# Reshaping a minibinder against XerD

Our starting design was a 66-residue helical minibinder, modelled with its first and third helices lying against the site-specific recombinase XerD from Thermomonosporaceae.

The target: MAKILIGKYEGTIYEEGDGYTGAISLGFGPDGKRKRLKRKGRTKTEVKDKLRQAVEDLSKGVKTERNYYVEDAVNEFLAAFSRTGKSPATSEVYRSLATHQLIPFIGRTRLNELTADDVETWLNGRAEHLTSSSLGIVHSVLKRSIRRAARHDRIARNVAELVDTPNGKAGRKSRSLSLAQAKALLDEASKPEHRLGAYIILAIMSGLRTEELRTLKWSDVDLDKATIYVLRADRHKGETKTTLSRRGLGVADMAVDALRSLKTKQAAERLKAGEAYQEHDLVFCHEDGRPYAAQHVRYRFAKVLKAADLNPREWCPRELRHTFVSIMSDHEVPIEKISILVGHSSTKITETVYRHQLKPEIRDGAEHMNDIFASKPVKSA

The starting binder: SIVFKNFVLVDELEDLIQNDDFEEAKELIKEFKKSEVWFKDKSSEAAFLYEMFKDYAEIVEEEEEE

Structure prediction before any mutation:
């Protein structure tokens, strides 16, 4: 595989079958995947000539309608919208969403070549990352950009108007696993081959935030008392983020067992890695002690979901917290208590805690989860 | 259920505030205020969640001020 340069585009040339294939990078397509231009030939020279011709064809319309790109329409719309002087905050939101969620994916598509399928693919890809509100805004920016371009005789048809906006991230749909799905996922997560198993079990059993799980340290875990301590900065009316609070939560038996097993596994991994082990005191980390990125948690979570016969595209780690909430609510735990368990902070919660003289350790969640997932019958009163 | 949906929305608003994602928080608040769901459910649970929503919405409004 050899590097090549065709005009301003970098690429590679390699043997494939009886000849050569050359590929150059054109950026990203609507699906978020890298867009490549490929040509095949019997010799390297033939491939390079084909690529050179293709690049020449791409650049040939710099001053024609064929070189009017989606990004041009969007930038012109944003400039026009800003000139109205109305709603500067809205203008900044449009610009931010266009810059980060539109232009990198479809901005280099020629406007006259943009199809409804391209728009649908792009929106479905963004739906995995954006709220329904943000997704609607960025779709509206595209529609209005093309509508404006149509008024200036750049295009006859606004294909963006032909596509319905999909729903955004699943969390915006108030999604949780059913009790049966949660049991199936917990059974799968309990298997020793799943490194993320203890994470999933603890998330369902405690409702901790993904950030609280990723940063959990062993110094904050007392397995003998079945207690986890969570520290966070709280934001209140009229305050900066300067007030720190710590809550102690009881830990259900299933999660204690999973954490003990993980601790033993980590001790072995620490010995195996020796000096290569990165000491961060993290409960959930790579085999060499490195912290998990959020994307890595999602990657490993998808594998456990698939093994449990759940569609990985339908679920994200945040929905484990929603599953805790749903299960507790279905078992008639008062929502005020659920709010305390999941670590909400507000004037209303502060008054409730003070009035009832709640302990610094809250064990009701673990007791309910032990009852729900035990063999003994549980009756609601 | 409606109570669960409203709880999730309040939880998401709190999460956005904690991560300083105030532009997204403002959009969620606007969507929340358009929902008739809050006005149809008179339960003590709905009232509790609405008060929490108001507390969080006030925090976002303060961050809008220059």
């Amino acid at each position: 595989m050899a590097k090549i340069l065709i005009g301003k585009y970098e690429g590679t040339i390699y043997e494939e079958g009886d000849g050569y294939t050359g590929a150059i990078s054109l950026g990203f397509g609507p699906d978020g995947k890298r867009k490549r231009l490929k040509r095949k030939g019997r010799t390297k020279t033939e491939v390079k000539d084909k690529l050179r011709q293709a690049v020449e064809d791409l650049s040939k319309g710099v001053k024609t309608e064929r070189n009017y790109y989606v990004e041009d329409a969007v930038n012109e719309f944003l400039a026009a919208f800003s000139r109205t002087g109305k709603s500067p905050a809205t203008s900044e939101v449009y610009r931010s969403l266009a810059t980060h969620q539109l232009i990198p994916f479809i901005g280099r598509t020629r406007l006259n070549e943009l199809t409804a399928d391209d728009v649908e693919t792009w929106l479905n890809g963004r739906a995995e990352h954006l709220t329904s509100s943000s997704l609607g805004i960025v779709h509206s920016v595209l529609k209005r950009s093309i509508r404006r371009a149509a008024r200036h005789d750049r295009i006859a048809r606004n294909v963006a108007e032909l596509v319905d906006t999909p729903n955004g991230k699943a969390g915006r749909k108030s999604r949780s696993l059913s009790l049966a799905q949660a049991k199936a996922l917990l059974d799968e997560a309990s298997k020793p081959e799943h490194r993320l198993g203890a994470y999933i079990i603890l998330a369902i059993m405690s409702g901790l935030r993904t950030e609280e799980l990723r940063t959990l340290k062993w110094s904050d875990v007392d397995l003998d008392k079945a207690t986890i301590y969570v520290l966070r900065a709280d934001r209140h009316k009229g305050e900066t983020k300067t007030t720190l609070s710590r809550r102690g939560l009881g830990v259900a038996d299933m999660a204690v067992d999973a954490l003990r097993s993980l601790k033993t596994k980590q001790a072995a991994e620490r010995l195996k890695a020796g000096e290569a082990y990165q000491e961060h005191d993290l409960v959930f980390c790579h085999e060499d002690g490195r912290p998990y990125a959020a994307q890595h948690v999602r990657y490993r979570f998808a594998k456990v979901l698939k093994a449990a016969d759940l569609n990985p595209r339908e679920w994200c780690p945040r929905e484990l917290r929603h599953t805790f909430v749903s299960i507790m609510s279905d078992h008639e735990v008062p929502i005020e208590k659920i709010s305390i368990l999941v670590g909400h902070s507000s004037t209303k919660i502060t008054e409730t805690v003070y009035r009832h003289q709640l302990k610094p350790e809250i064990r009701d969640g673990a007791e309910h989860m032990n009852d729900i997932f035990a063999s003994k019958p549980v009756k609601s009163a | 259920s409606i109570v669960f949906k409203n709880f999730v929305l309040v939880d998401e608003l709190e999460d956005l505030i904690q991560n300083d994602d105030f532009e997204e928080a403002k959009e969620l608040i606007k969507e929340f205020k358009k929902s008739e769901v809050w006005f149809k459910d008179k339960s003590s649970e709905a009232a509790f969640l609405y008060e929490m929503f108001k507390d969080y919405a006030e925090i976002v409004e303060e961050e809008e001020e220059e």

Helix 1 set phenylalanines against the target's V325 and acidic side chains against its arginines, while helix 3 covered the stretch from I335 to I349. Every structure and outcome here was computed, and nothing was measured. Each mutant was built on, and compared with, the best design so far, which we called the template.

## F7L + F22Y

F7, in helix 1, lay against the target's V325, I338, S339, V342 and H344; F22, in helix 2, grazed R235. Predicted affinity fell. Y22 hydrogen-bonded to R235, but binder D20 lost its salt bridge there, and L7 reached only V325, I335 and I338. Leucine perhaps underfilled this largely nonpolar site.

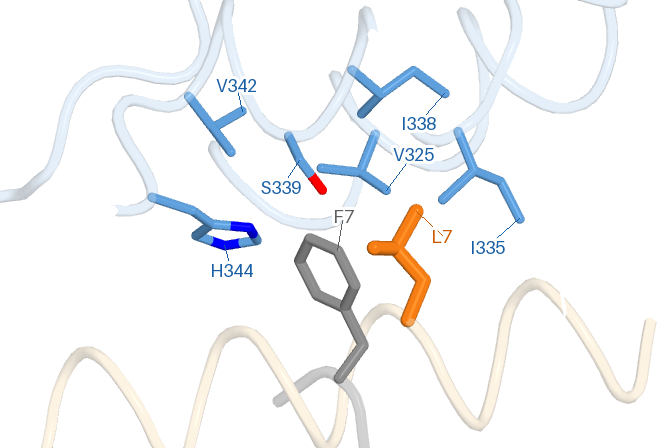
F7L beside target V325, I338, V342 and H344, with the old side chain gray, the new orange and target residues blue. Each close-up shows one of several predicted models, with close polar atoms joined by dashes; the discussion ignores those that don't recur across predictions.

## F7R + D15S + E27L

Alongside F7, this mutant replaced helix 1's D15, paired with the target's R318, and helix 2's E27, which brushed S133 and I137. The predicted hold loosened greatly, and no reliable placement emerged. Putting a charge in a nonpolar site and removing a salt bridge were both plausible causes.

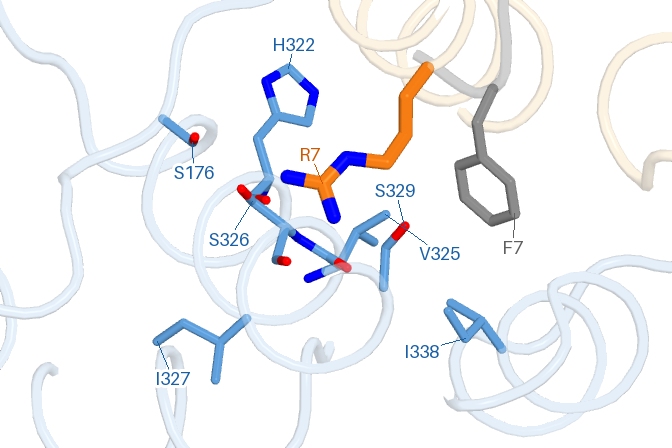
F7R, overlaid on the template's pose, near target H322, V325 and I338.

## L49V + D55Q + E63A

In helix 3, L49 skimmed the target's I335, D55 touched S346 and the T347 backbone, and E63 paired with R235. The modelled grip stayed about the same, and we kept the template. V49 still skimmed I335, Q55 shifted to T347 and the K348 backbone, and A63 lost the salt bridge, which was apparently dispensable.

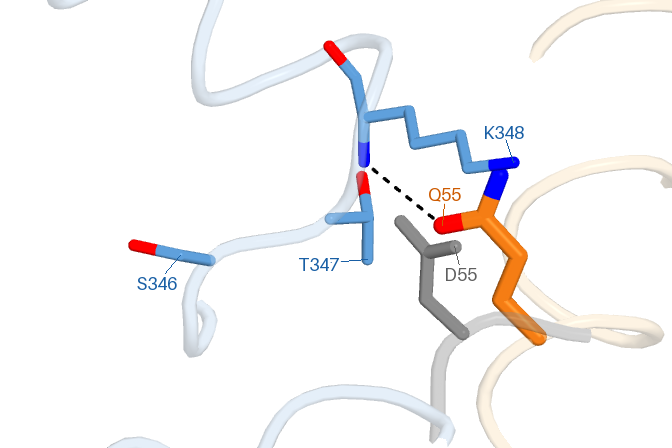
D55Q beside target S346, T347 and K348.

## K5E + E12D + E24R

K5 in helix 1 and E24 in helix 2 had no lasting target contacts, and E12 just reached the target's H322. These substitutions seemed to help predicted binding, and the mutant became the template. E5 formed a salt bridge with K173 and D12 with R318, while R24 grazed V93 and I137. Matching the basic surface probably mattered, though no substitution was tested alone.

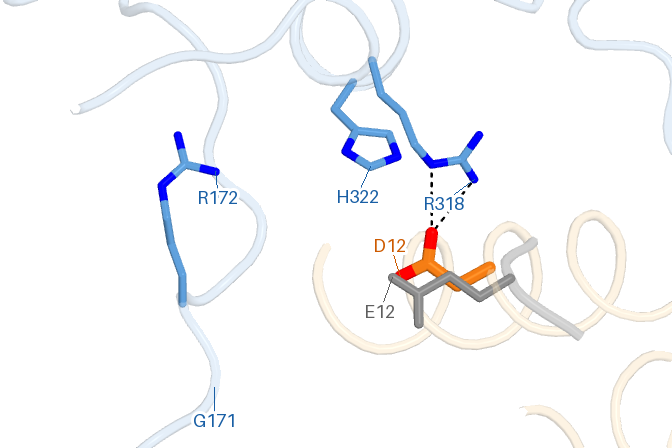
E12D beside target R172, R318 and H322.

## I17M + S44K + M52L

In this template, helix 1's I17 and helix 3's S44 made no persistent contact, while M52 rested on the target's H344. The calculation suggested better binding, so all three were carried forward. M17 lay against R235 and hydrogen-bonded to it through its own backbone, L52 met I349, and K44 stayed free. The added packing may have outweighed the loss of binder E63's salt bridge.

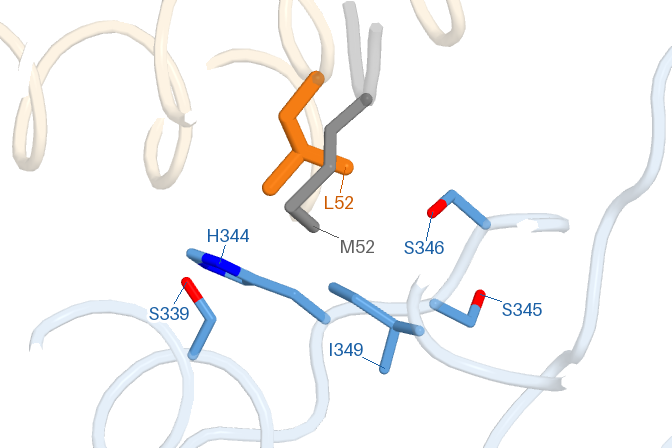
M52L beside target H344, S346 and I349.

## D11L + F48Y + I59E

Helix 1's D11 engaged the target's R318, R321 and H344. In helix 3, F48 covered I335, E336, S339 and I349, and I59 touched R235 and H236. Predicted affinity dropped sharply, leaving no trustworthy pose. Leucine could not replace D11's charge pairing, a likely cost, although both other substitutions also added polarity at packing sites.

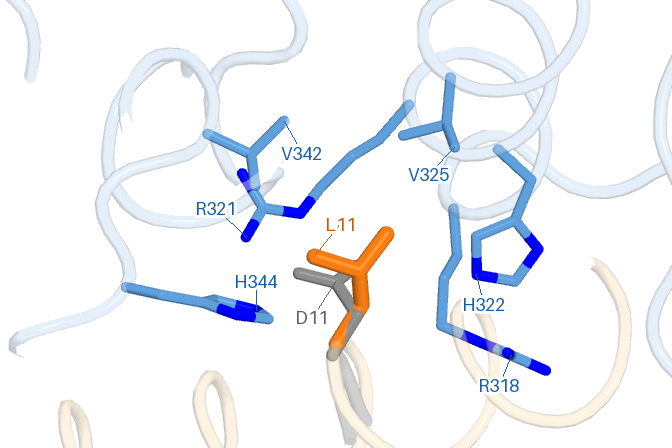
D11L near target R318, R321 and H344.

## V8T + F48Q + L52V

Helix 1's V8 touched the target's H322, while F48 and L52 shared I349. The computed hold became far weaker. T8 touched S174 and H322, and V52 touched S346 and I349. Q48 kept I335 and hydrogen-bonded to E336 but left S339 and I349, suggesting that a polar bond was poor compensation for the ring's coverage.

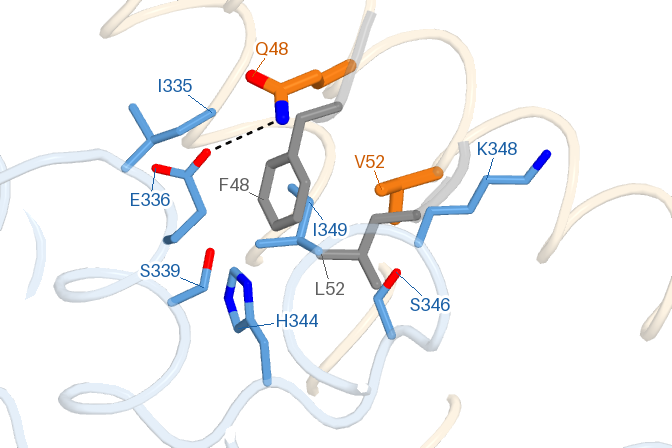
F48Q + L52V beside target I335, E336, S339 and I349.

## E14D + D15E

In helix 1, E14 paired with the target's R209 and leaned on H344; D15 paired with R209 and R318. The predicted grip tightened, giving us a new template. D14 kept both partners, E15 retained only R318, and binder D55 regained S346. The contacts did not clearly explain the gain; the exchanged side-chain lengths may simply have fitted better.

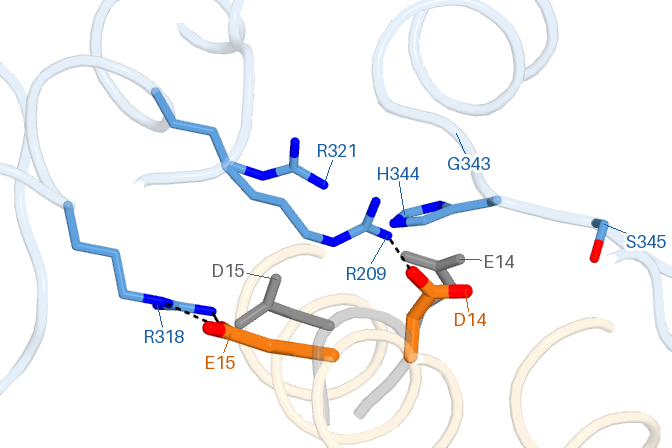
E14D + D15E beside target R209, R318 and H344.

## I2K + D11Y + E23Q

I2, near the binder's N-terminus, had no regular partner. D11 held the target's R318, R321 and H344, and helix 2's E23 met R144 and R147. This combination seemed to hurt predicted binding badly, and the model could not settle on a placement. Two acids facing arginines had gone, and both mutants lacking D11 pointed toward a need for its charge.

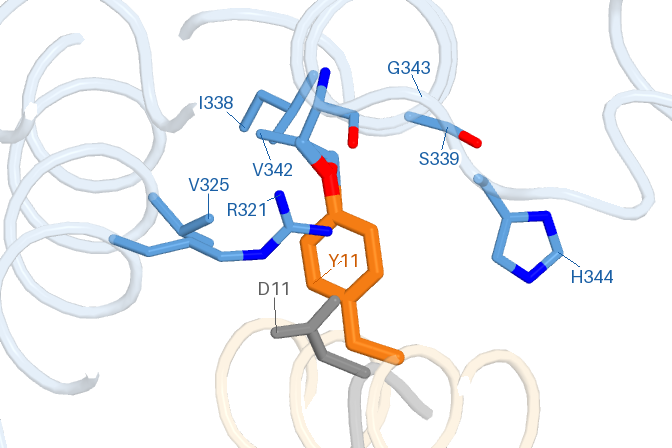
D11Y near target R321, V342 and H344.

## F7G + R24K + Y56F

F7 filled its nonpolar site, R24 rested on the target's I137, and helix 3's Y56 hydrogen-bonded to the S345 backbone. The prediction indicated much poorer binding, with no dependable pose. Glycine presumably emptied the site and destabilized helix 1, while F56 lacked tyrosine's bonding hydroxyl.

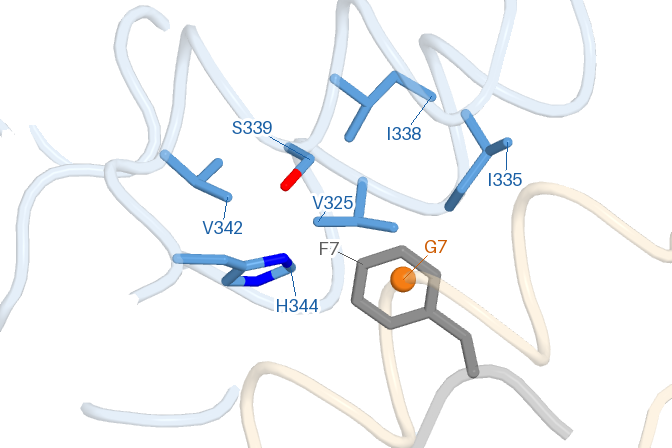
F7G near target V325, I338, V342 and H344.

## F4L + D21E + I59L

Helix 1's F4 contacted the target's R175, S176 and H322, loop residue D21 hydrogen-bonded to Y94, and I59 met R235 and H236. Computed affinity declined. L4 only brushed S176, V325 and S326, E21 lost its partner, and L59 scarcely reached R235. Though conservative, all three substitutions thinned their contacts, so shape probably mattered.

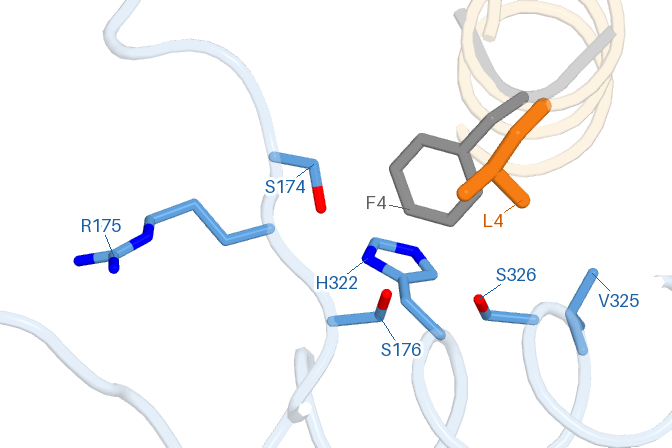
F4L beside target R175, S176, H322 and V325.

## D12Y + L52F + E58F

D12 paired with the target's R318; in helix 3, L52 touched H344 and I349, and E58 paired with K237. The modelled hold slackened considerably. F52 kept its neighbours and added S346, but neither Y12 nor F58 found a stable partner. Losing two salt bridges was a likely reason.

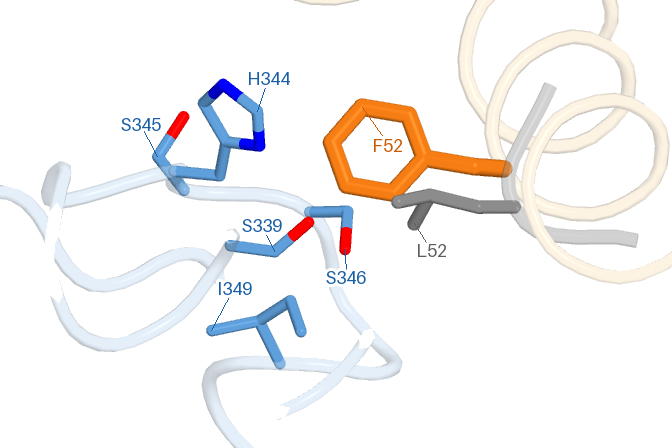
L52F beside target H344, S346 and I349.

## F4M + D55L

F4 again started against the target's R175, S176 and H322, and D55 against S346. The predicted grip weakened. M4 moved to V325 and S326, L55 grazed K237 and S346, and binder D11 and E15 both lost R318. Like leucine, methionine missed the ring's contact with H322, which may have helped position helix 1.

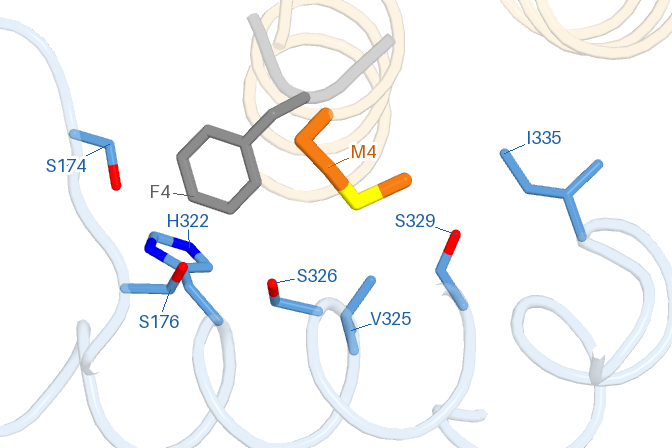
F4M beside target S176, H322, V325 and S326.

## I2F + D14E + D55F

I2 had no consistent contact, D14 met the target's R209 and H344, and D55 touched S346. These substitutions appeared very damaging to predicted binding. Yet F2 stayed unengaged, and E14 and F55 kept the same partners, so the contacts offered no explanation.

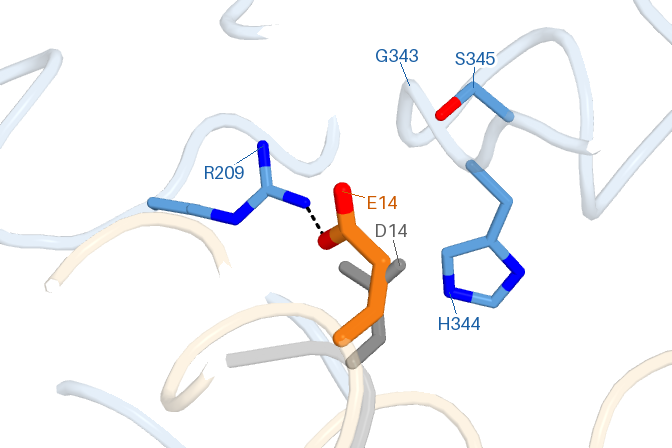
D14E beside target R209, H344 and S345.

## R24E + F48I + L49F

R24 touched the target's I137, F48 spanned I335, E336, S339 and I349, and L49 adjoined I335. The calculation pointed to far poorer binding. E24 moved to T90 and Y94, F49 kept I335, and I48 retained only E336. Binder L52, D55 and Y56 also lost contacts, suggesting that helix 3 sat less well without F48's ring.

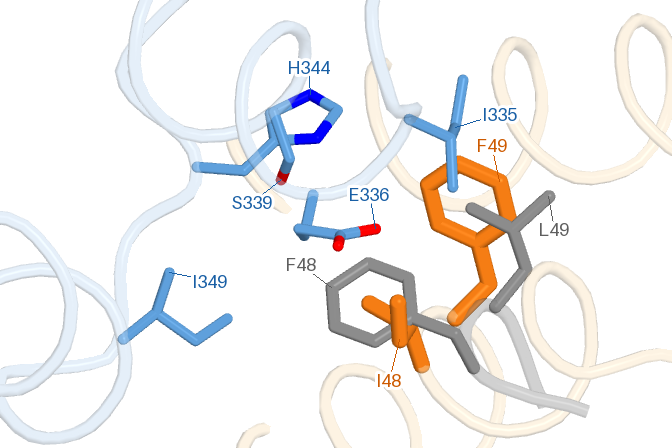
F48I + L49F beside target I335, E336, S339 and I349.

## What the target asked of a binder

The best design combined K5E + E12D + E24R, I17M + S44K + M52L and E14D + D15E. It was predicted to bind far better than the start, with a confidently modelled interface.

Its sequence: SIVFENFVLVDDLDELMQNDDFERAKELIKEFKKSEVWFKDKSKEAAFLYELFKDYAEIVEEEEEE

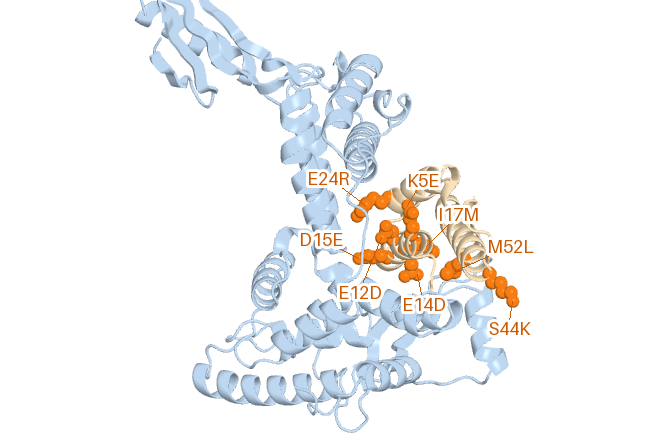
The final complex, with the target pale blue, the binder pale orange and side chains differing from the start as orange spheres.

Because substitutions came in groups, each position's role remained an inference. The predictions favored phenylalanine at binder positions 4, 7 and 48, facing the target's H322, V325/I338/V342 and I335/I349 respectively. They also favored an acidic face on helix 1: E5 toward K173, D14 toward R209, D12 and E15 toward R318, and D11 engaging R318, R321 and H344 together. Supporting packing came from the binder's M17 and I59 on R235 and L52 on H344 and I349, with Y56 bonding to the S345 backbone.

The predictions disfavored every mutant that replaced one of those three phenylalanines, even with tyrosine, or exchanged the acids at 11, 12 or 15 for neutral side chains. This target appeared to want well-fitted aromatic rings on its nonpolar patches and carboxylates against its arginines.